The target was a bacterial YdhG-like domain-containing protein, and the sequence used may represent a single domain of it.

Target sequence: MAKRRKPWVHTPPKPAKPTVPAALRKDVEARARELVESVLKPLHVKPPPDDEGFNYIVDIGTKWYRSYFYLFATYRSPGPTALSPSFEAKFARMEYTGANRFNLAFMRHTGQWVELYSDLTVDQCLQAIKDHPSFIP

The binder was a nanobody (VHH) of 118 residues, with the starting sequence: EVQLVESGGGLVQPGRSLTLSCAASGFTSRRTFDGWYRQAPGKQRELVAAILSRNIYTADSVKGRFTISRDNAKNSIYLQMNSLRPEDTALYYCARVQWDPDYKEVVWGQGTQVTVSS

Co-folded model of the target and the binder:
């Protein structure tokens, strides 16, 4: 009679990602658009004439993907070695965690998301995106 | 090696003016974002004014009173503060964000105190 042994590693199940309520989705989009149009675009969006040849921001947008809300910048790539005339780069991520709360992350130069704050309201997230230099695209 | 040093803070009466200066050293990047931030007692730090290339931002609370400028020859950033009010009392910081093809680096100054009171 052979003994049966299963090697168990006790790993708690990951919590399911909460669904973003439709009203909250729209509220985040509207308030983030106000930040983008009144603060971020006036600072970061350059006119089309190129006097340097570096990549430059031509637009800033926002996007939901499942429980994540992203801010991203669209760059023009005028340099002779560019693989594409433009590209997008995400610079802020709000992860919905339920109960109108979010974890806020910025993008490191290495391409890694780094969570800066947890359990923030929408207002706190947008304030940090405005006022913390880690979020400057 | 890289450094920002603020100066020009002080105690002033309401309605008066101050000019804050931020001397930058050790930076080599061609593209920089320069900002003045402030933190009042018991409040969160806030962006007051910023300059990137030709673009300027000024917070609504200080618009028309505060002006940011940059002198690239002196590698210095300035905040002209006119018509000062008691609510402008705060520790003022300059910050620089610079881009390298592989980096985004944030550097802060130590801060200079502005106190507006009778």
């Amino acid at each position: 009679m052979a003994k049966r042994r299963k090697p168990w590693v006790h790993t708690p199940p990951k919590p399911a990602k909460p669904t973003v309520p439709a009203a909250l989705r729209k509220d985040v989009e509207a308030r983030a658009r106000e930040l983008v149009e009144s603060v971020l675009k006036p600072l970061h969006v350059k006119p089309p004439p190129d006097d340097e040849g570096f990549n430059y921001i031509v637009d800033i947008g926002t996007k939901w993907y499942r429980s994540y809300f992203y801010l991203f910048a669209t760059y023009r790539s005028p340099g002779p070695t560019a693989l594409s005339p433009s590209f997008e780069a995400k610079f802020a991520r709000m992860e919905y965690t339920g109960a109108n709360r979010f974890n806020l992350a910025f993008m490191r130069h290495t391409g890694q998301w780094v969570e800066l704050y947890s359990d923030l309201t929408v207002d706190q997230c947008l304030q940090a995106i405005k006022d913390h230099p880690s979020f400057i695209p | 090696e890289v450094q920002l040093v603020e100066s020009g803070g002080g105690l002033v009466q309401p309605g008066r003016s101050l000019t804050l200066s931020c001397a930058a050293s050790g930076f080599t990047s061609r593209r920089t974002f320069d900002g003045w931030y402030r933190q009042a007692p018991g409040k969160q730090r806030e962006l007051v004014a910023a300059i990137l290339s030709r673009n300027i931002y000024t917070a609504d609370s200080v618009k028309g009173r505060f002006t940011i400028s940059r002198d690239n020859a002196k590698n210095s950033i300035y905040l002209q503060m006119n018509s000062l009010r008691p609510e402008d009392t705060a520790l003022y910081y300059c910050a620089r964000v610079q881009w390298d093809p592989d980096y985004k680096e944030v550097v802060w100054g130590q801060g200079t105190q502005v106190t507006v009171s009778s």

The site comprised two main stretches of the target, Val39 to Lys46 and Lys130 to Pro137, each running from a helix into a loop. Other loop residues, including Phe54 and His109, also contributed. Numbering is sequential along each chain and follows no antibody convention.

All structures, and all gains, losses and unchanged outcomes, were computed rather than measured. At each step, a script made substitutions in the best design so far, termed the parent sequence.

## Step 1: positions 30 and 57

Arg30 to Leu in CDR1 was combined with Tyr57 to Val in CDR2. The arginine had rested against target Phe54, and the tyrosine against target Val39 and Leu43. The variant was expected to be a much weaker binder. It could not be placed reliably on the target. Valine may have been too short to replace the aromatic ring, although the two effects were not separated.

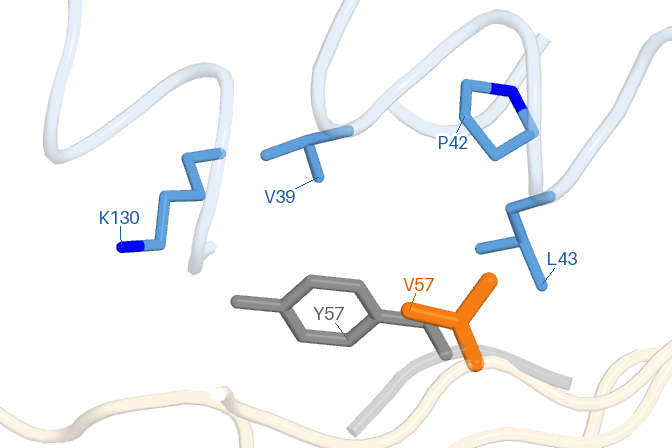
Tyr57 to Val near target Val39, Pro42, Leu43 and Lys130, with the old side chain in gray, the new one in orange and target residues in blue. Throughout, dashed lines are the polar contacts of just the one model drawn; the discussion ignores those that don't recur across predictions.

## Step 2: positions 33 and 54

The substitutions were Phe33 to Met in CDR1 and Arg54 to Trp in CDR2. Phe33 had contacted target Leu43, His44 and Ile136, whereas Arg54 had only grazed target Pro47. A much weaker binder was expected, and no dependable complex emerged. Losing a ring that bridged both stretches of the site was a plausible cause, but the bulky tryptophan could also have contributed.

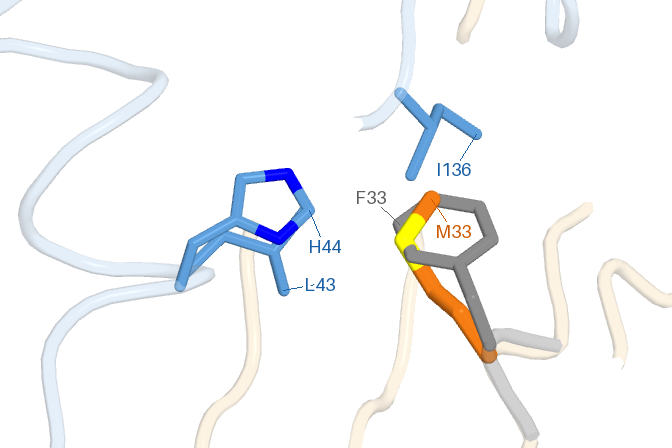
Phe33 to Met beside target Leu43, His44 and Ile136.

## Step 3: positions 55 and 106

Asn55 to Phe in CDR2 accompanied Val106 to Ala in CDR3. Asn55 had hydrogen-bonded to the target backbone at Pro42, Leu43 and Val45 and leaned on Leu43, while Val106 had lain against target Pro133. This design was expected to be a far weaker binder. Its binding geometry was unresolved. Phenylalanine cannot form the amide's hydrogen bonds and alanine offers less nonpolar surface than valine, so either change could have been costly.

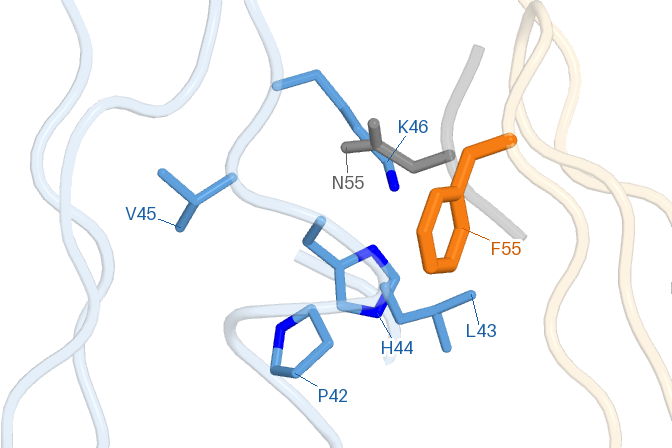
Asn55 to Phe alongside target residues Pro42 through Lys46.

## Step 4: position 50

Ala50 to Met replaced a small CDR2 residue in contact with target Leu43. The result was expected to be a weaker binder. No trustworthy model of the new contacts was obtained, but with binder Phe33 and Tyr57 also gathered around Leu43, there may have been little room for a longer side chain.

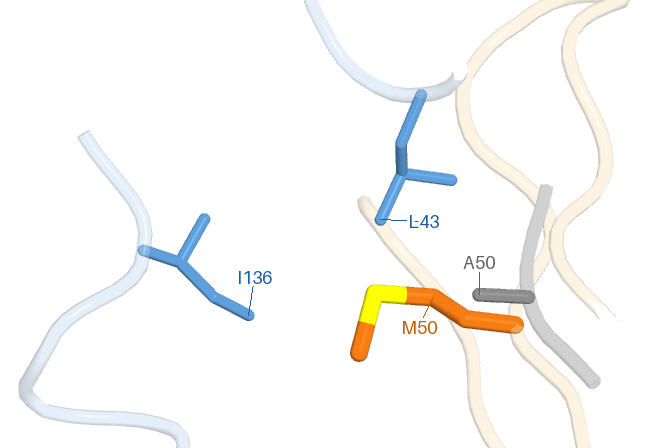
Ala50 to Met with target Leu43 and Ile136.

## Step 5: positions 30 and 104

Arg30 to Lys was paired with Lys104 to His in CDR3. Arg30 had contacted target Phe54, and Lys104 had hydrogen-bonded to the target backbone at Ser134 and Ile136. The expectation was a weaker binder, so the starting design remained the parent sequence. The variant's placement was uncertain. Histidine, shorter and mostly uncharged, may have failed to replace those bonds, though an effect at position 30 was not excluded.

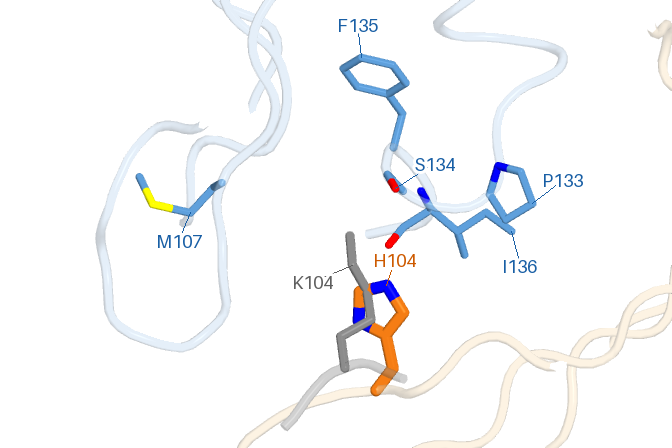
Lys104 to His near target Met107 and Pro133 through Ile136.

## Step 6: position 56

Ile56 to Thr altered a CDR2 residue that had only brushed target Leu43. This variant was expected to be a stronger binder and became the parent sequence. Threonine made the same marginal contact, so the interface did not explain the gain. An indirect effect on the neighboring binder residues Asn55 and Tyr57 was possible.

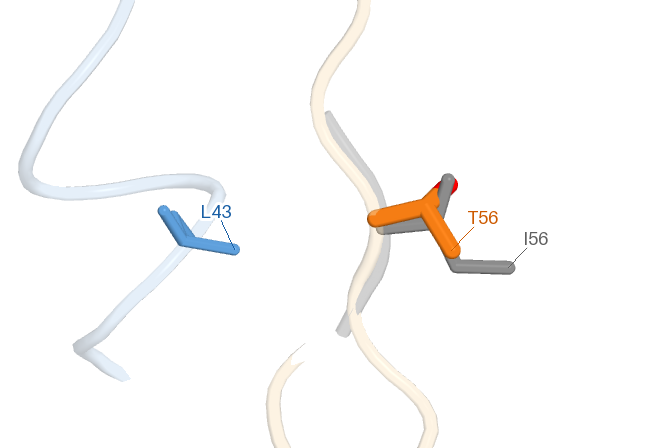
Ile56 to Thr with target Leu43.

## Step 7: position 106

Val106 to Trp enlarged a side chain that had rested on target Pro133. The design was expected to be about as strong a binder as the parent sequence and was not retained. Tryptophan reached target Ser134 as well as Pro133, but a backbone hydrogen bond between binder Asp102 and target His109 disappeared. These changes may have offset each other.

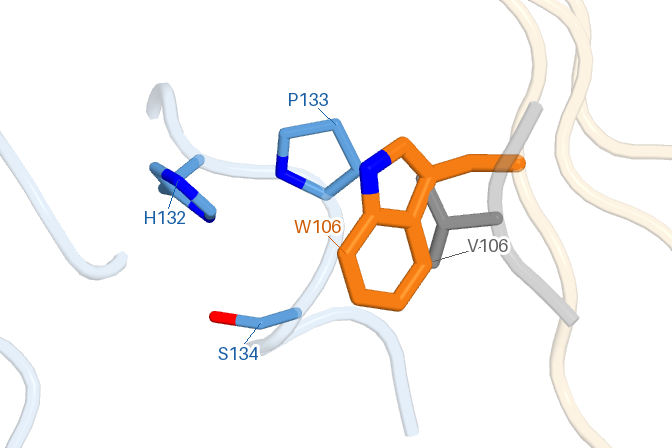
Val106 to Trp beside target His132, Pro133 and Ser134.

## Step 8: positions 53 and 103

Ser53 to Gly in CDR2 was made with Tyr103 to Gly in CDR3. The serine had lacked any consistent target contact, while the tyrosine had lain against target His109. A stronger binder was expected, and both substitutions were carried forward. Gly53 lightly touched target Lys46, and Gly103 kept only slight contact with His109. The contacts did not account for the gain; glycine's wider range of backbone angles may have eased the fit of either loop.

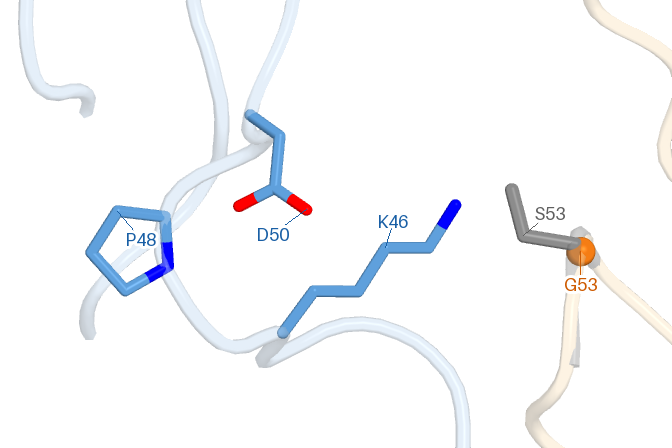
Ser53 to Gly near target Lys46, Pro48 and Asp50.

## Step 9: positions 55 and 106

This step combined Asn55 to Ile with Val106 to Leu. In the parent sequence, Asn55 had hydrogen-bonded to the backbone of target Pro42 and Leu43, and Val106 had contacted target Pro133. The pair was expected to give a much weaker binder. No reliable arrangement was found. Since position 106 had accommodated tryptophan, loss of the amide at position 55 seemed the likelier cause.

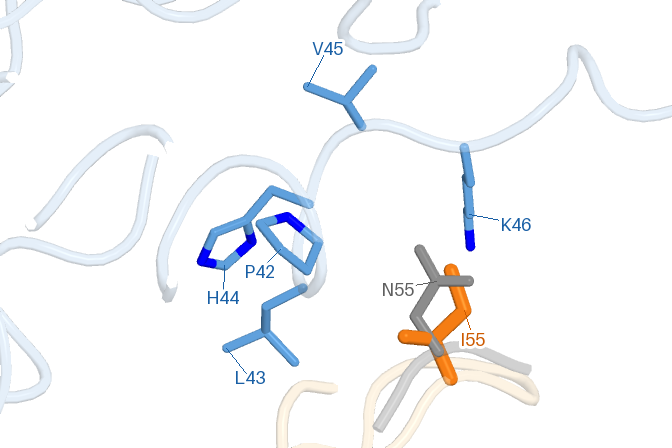
Asn55 to Ile beside target residues Pro42 through Lys46.

## Step 10: positions 57 and 103

Tyr57 to Leu was introduced with Gly103 to Ala. Tyr57 had covered target Val39 and Leu43, and Gly103 had skimmed target His109. The variant was expected to be a far weaker binder. Leu57 nevertheless kept both partners and Ala103 made fuller contact with His109, leaving the decline without an evident explanation. Leucine may have fitted less closely than the flat ring, or alanine may have restricted CDR3.

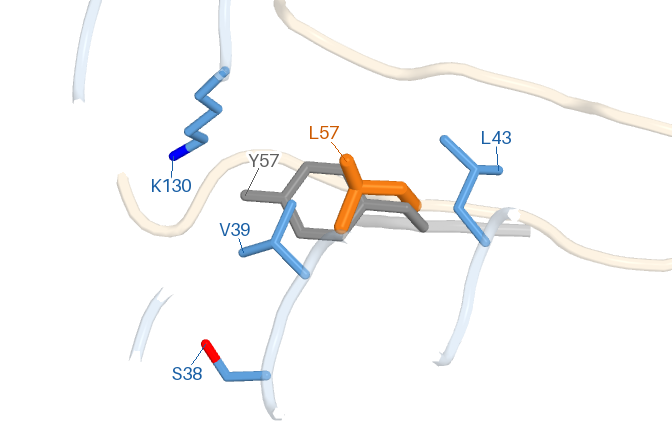
Tyr57 to Leu with target Ser38, Val39, Leu43 and Lys130.

## Step 11: positions 55 and 106

Asn55 to Ile was next paired with Val106 to Ile, altering the amide bonded to the backbone of target Pro42 and Leu43 and the valine against target Pro133. A much weaker binder was expected, and the complex could not be modelled with confidence. The change at position 106 was conservative, which again pointed toward Asn55 without isolating it.

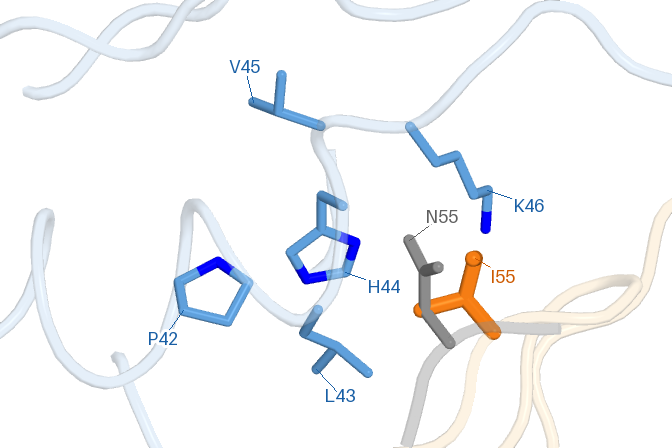
Asn55 to Ile with target Pro42, Leu43, His44, Val45 and Lys46.

## Step 12: positions 52 and 53

Leu52 to Tyr and Gly53 to Asp changed adjacent CDR2 residues. Leu52 had sat against target His44, and Gly53 had grazed target Lys46. Together they were expected to yield a much weaker binder. Tyr52 made only glancing contacts with target Leu43, His44 and Lys46, and Asp53 formed no salt bridge with Lys46. A poorly seated ring or reduced loop flexibility could have been responsible.

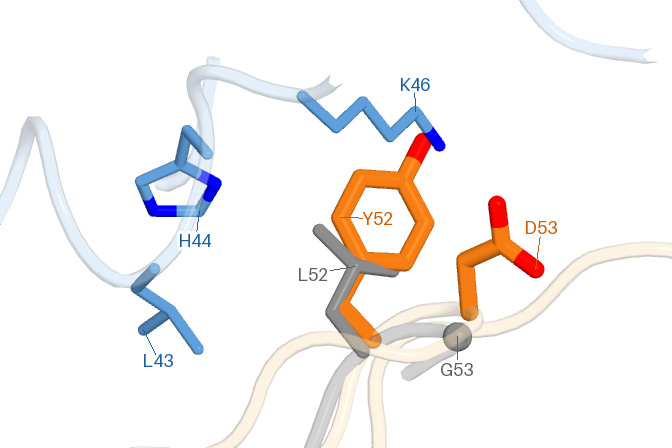
Leu52 to Tyr and Gly53 to Asp near target Leu43, His44 and Lys46.

## Step 13: position 55

Asn55 to Phe was made alone, replacing the residue that had contacted target Leu43 and bonded to the backbone there and at Pro42. This design was expected to be a far weaker binder. It had no well-defined position on the target. A change at position 55 was thus sufficient for a large predicted loss, probably because a nonpolar side chain could not satisfy the target's backbone groups. The isoleucine variants were consistent with this reading.

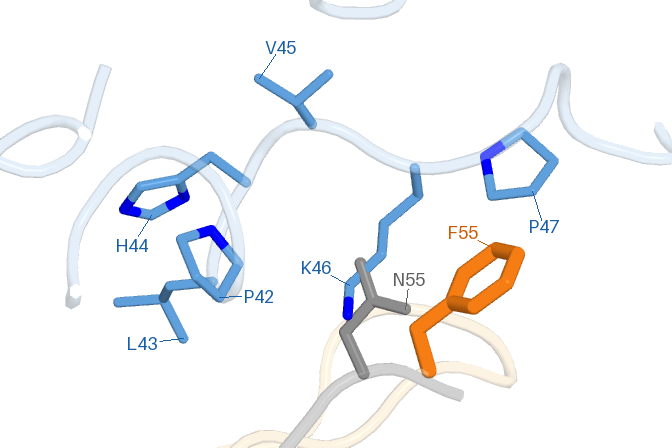
Asn55 to Phe alongside target residues Pro42 through Pro47.

## Step 14: position 52

Leu52 to Arg replaced the aliphatic side chain lying against target His44. The variant was expected to be a stronger binder and was adopted as the parent sequence. Arg52 preserved that packing and added hydrogen bonds to His44 and the backbone of target Pro137. Elsewhere, binder Arg31 gained contact with target Phe54, and binder Lys104 bonded to the backbone of target Pro133. By linking both stretches of the site, the long hydrogen-bond donor apparently outweighed any repulsion from nearby target Lys46.

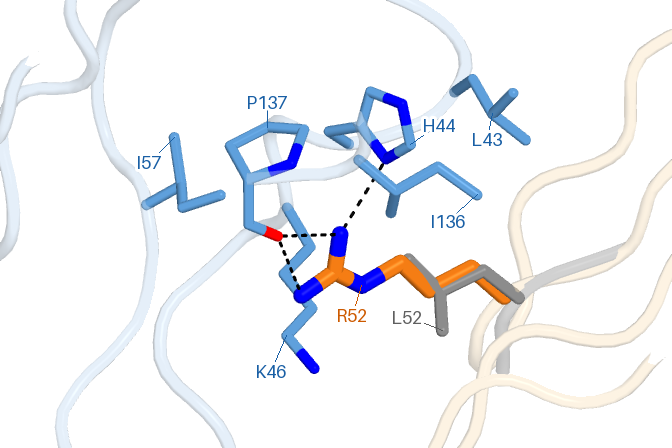
Leu52 to Arg among target Leu43, His44, Lys46, Ile57, Ile136 and Pro137.

## Step 15: position 31

Arg31 to Ser shortened a CDR1 residue that had contacted target Phe54 and lain near the like charge of target Lys46. Neither an appreciably stronger nor a weaker binder was expected, and the parent sequence was kept. Ser31 merely brushed Lys46. Relief of repulsion may have balanced the lost packing, or both may have mattered little.

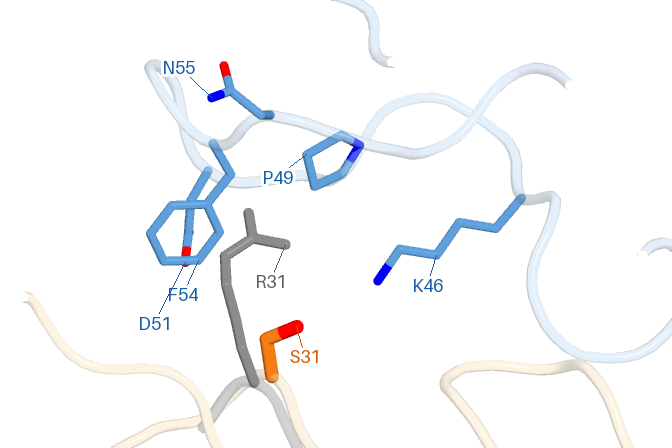
Arg31 to Ser near target Lys46, Pro49, Asp51 and Phe54.

## Step 16: position 52

Arg52 to Trp exchanged the side chain bonded to target His44 and the Pro137 backbone for an indole. The result was expected to be a much weaker binder. Trp52 settled against target Leu43 and Lys46 and made neither bond. Binder Ala50 lost its contact with Leu43, and binder Asn55 its bond to target Pro42. New packing elsewhere, including binder Val97 against target Pro133, apparently did not compensate for the disturbed CDR2 interactions.

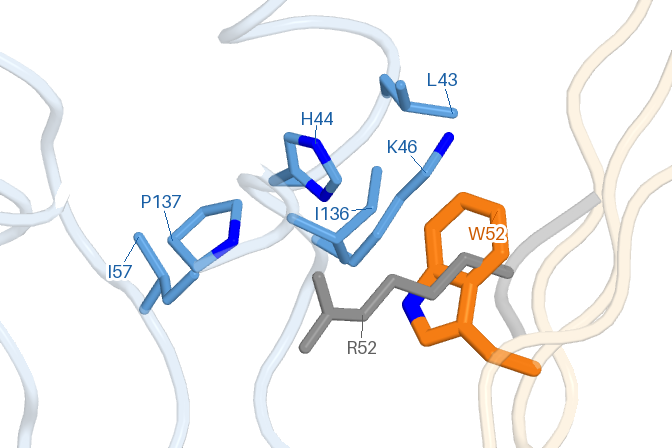
Arg52 to Trp with target Leu43, His44, Lys46 and Pro137.

## Step 17: position 52

Arg52 to Met placed a flexible, uncharged side chain where arginine had linked target His44 and Pro137. A far weaker binder was expected. Met52 scarcely reached target Leu43 and His44, and binder Lys104 lost its bond to target Pro133, although binder Arg30 gained a salt bridge with target Asp51. This suggested that arginine's polar tip mattered more than flexibility alone.

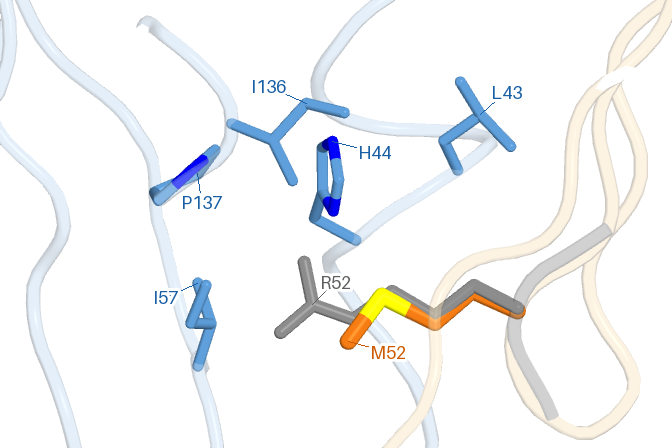
Arg52 to Met with target Leu43, His44, Ile136 and Pro137.

## Step 18: positions 97 and 102

Val97 to Asp and Asp102 to Asn were combined in CDR3. Val97 had lightly touched target Pro133 and Ile136, and Asp102 had formed a backbone hydrogen bond with target His109. The variant was expected to be a much weaker binder. No reliable complex was obtained. Placing a carboxylate beside nonpolar residues may have been unfavorable, though removal of the charge at position 102 could also have contributed.

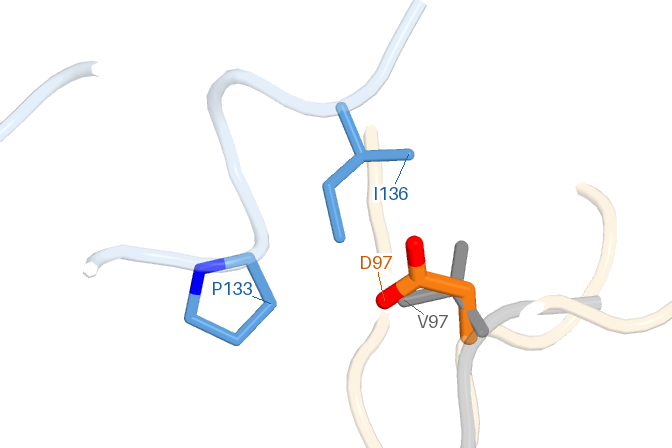
Val97 to Asp near target Pro133 and Ile136, with the variant superimposed on the pose of the parent sequence.

## Final design and target preferences

The best design arose at step 14 and carried Leu52 to Arg, Ser53 to Gly, Ile56 to Thr and Tyr103 to Gly. It was expected to be a much stronger binder than the starting design, and its interface was predicted with confidence.

Final sequence: EVQLVESGGGLVQPGRSLTLSCAASGFTSRRTFDGWYRQAPGKQRELVAAIRGRNTYTADSVKGRFTISRDNAKNSIYLQMNSLRPEDTALYYCARVQWDPDGKEVVWGQGTQVTVSS

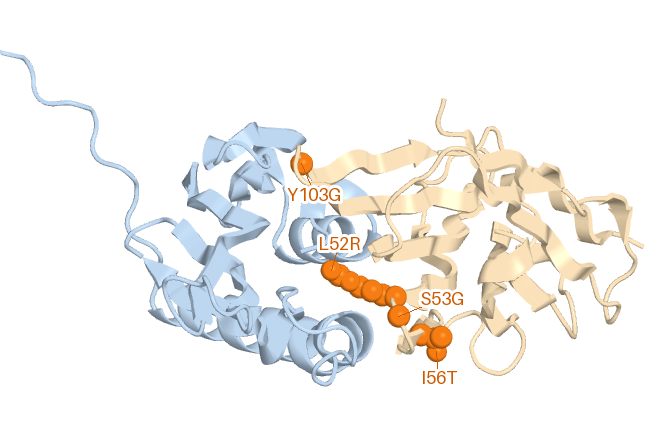
The final complex, with the target in pale blue, the binder in pale orange and side chains differing from the start as orange spheres.

The predictions favored a binder that covered two nonpolar patches. Binder Phe33, a small Ala50 and an aromatic Tyr57 surrounded target Leu43, while binder Trp99, Val106 and Trp108 covered target Pro133, Ile136 and Pro137. Hydrogen bonds, mostly to the target backbone, complemented this packing. Single substitutions most clearly supported an arginine at binder position 52 and a small amide at 55, whereas the evidence for Phe33, Tyr57 and the long donor Lys104 came from paired changes. Threonine at 56 and the glycine pair at 53 and 103 were also favored despite little direct contact, and positions 31 and 106 tolerated serine and tryptophan, respectively.

The predictions disfavored nonpolar replacements for binder Asn55, aromatic or methionine side chains at 52, added bulk at 50 and, less certainly, a negative charge at 97. Extra hydrophobic contact was not expected to make up for the hydrogen bonds that tied the two stretches of the site together.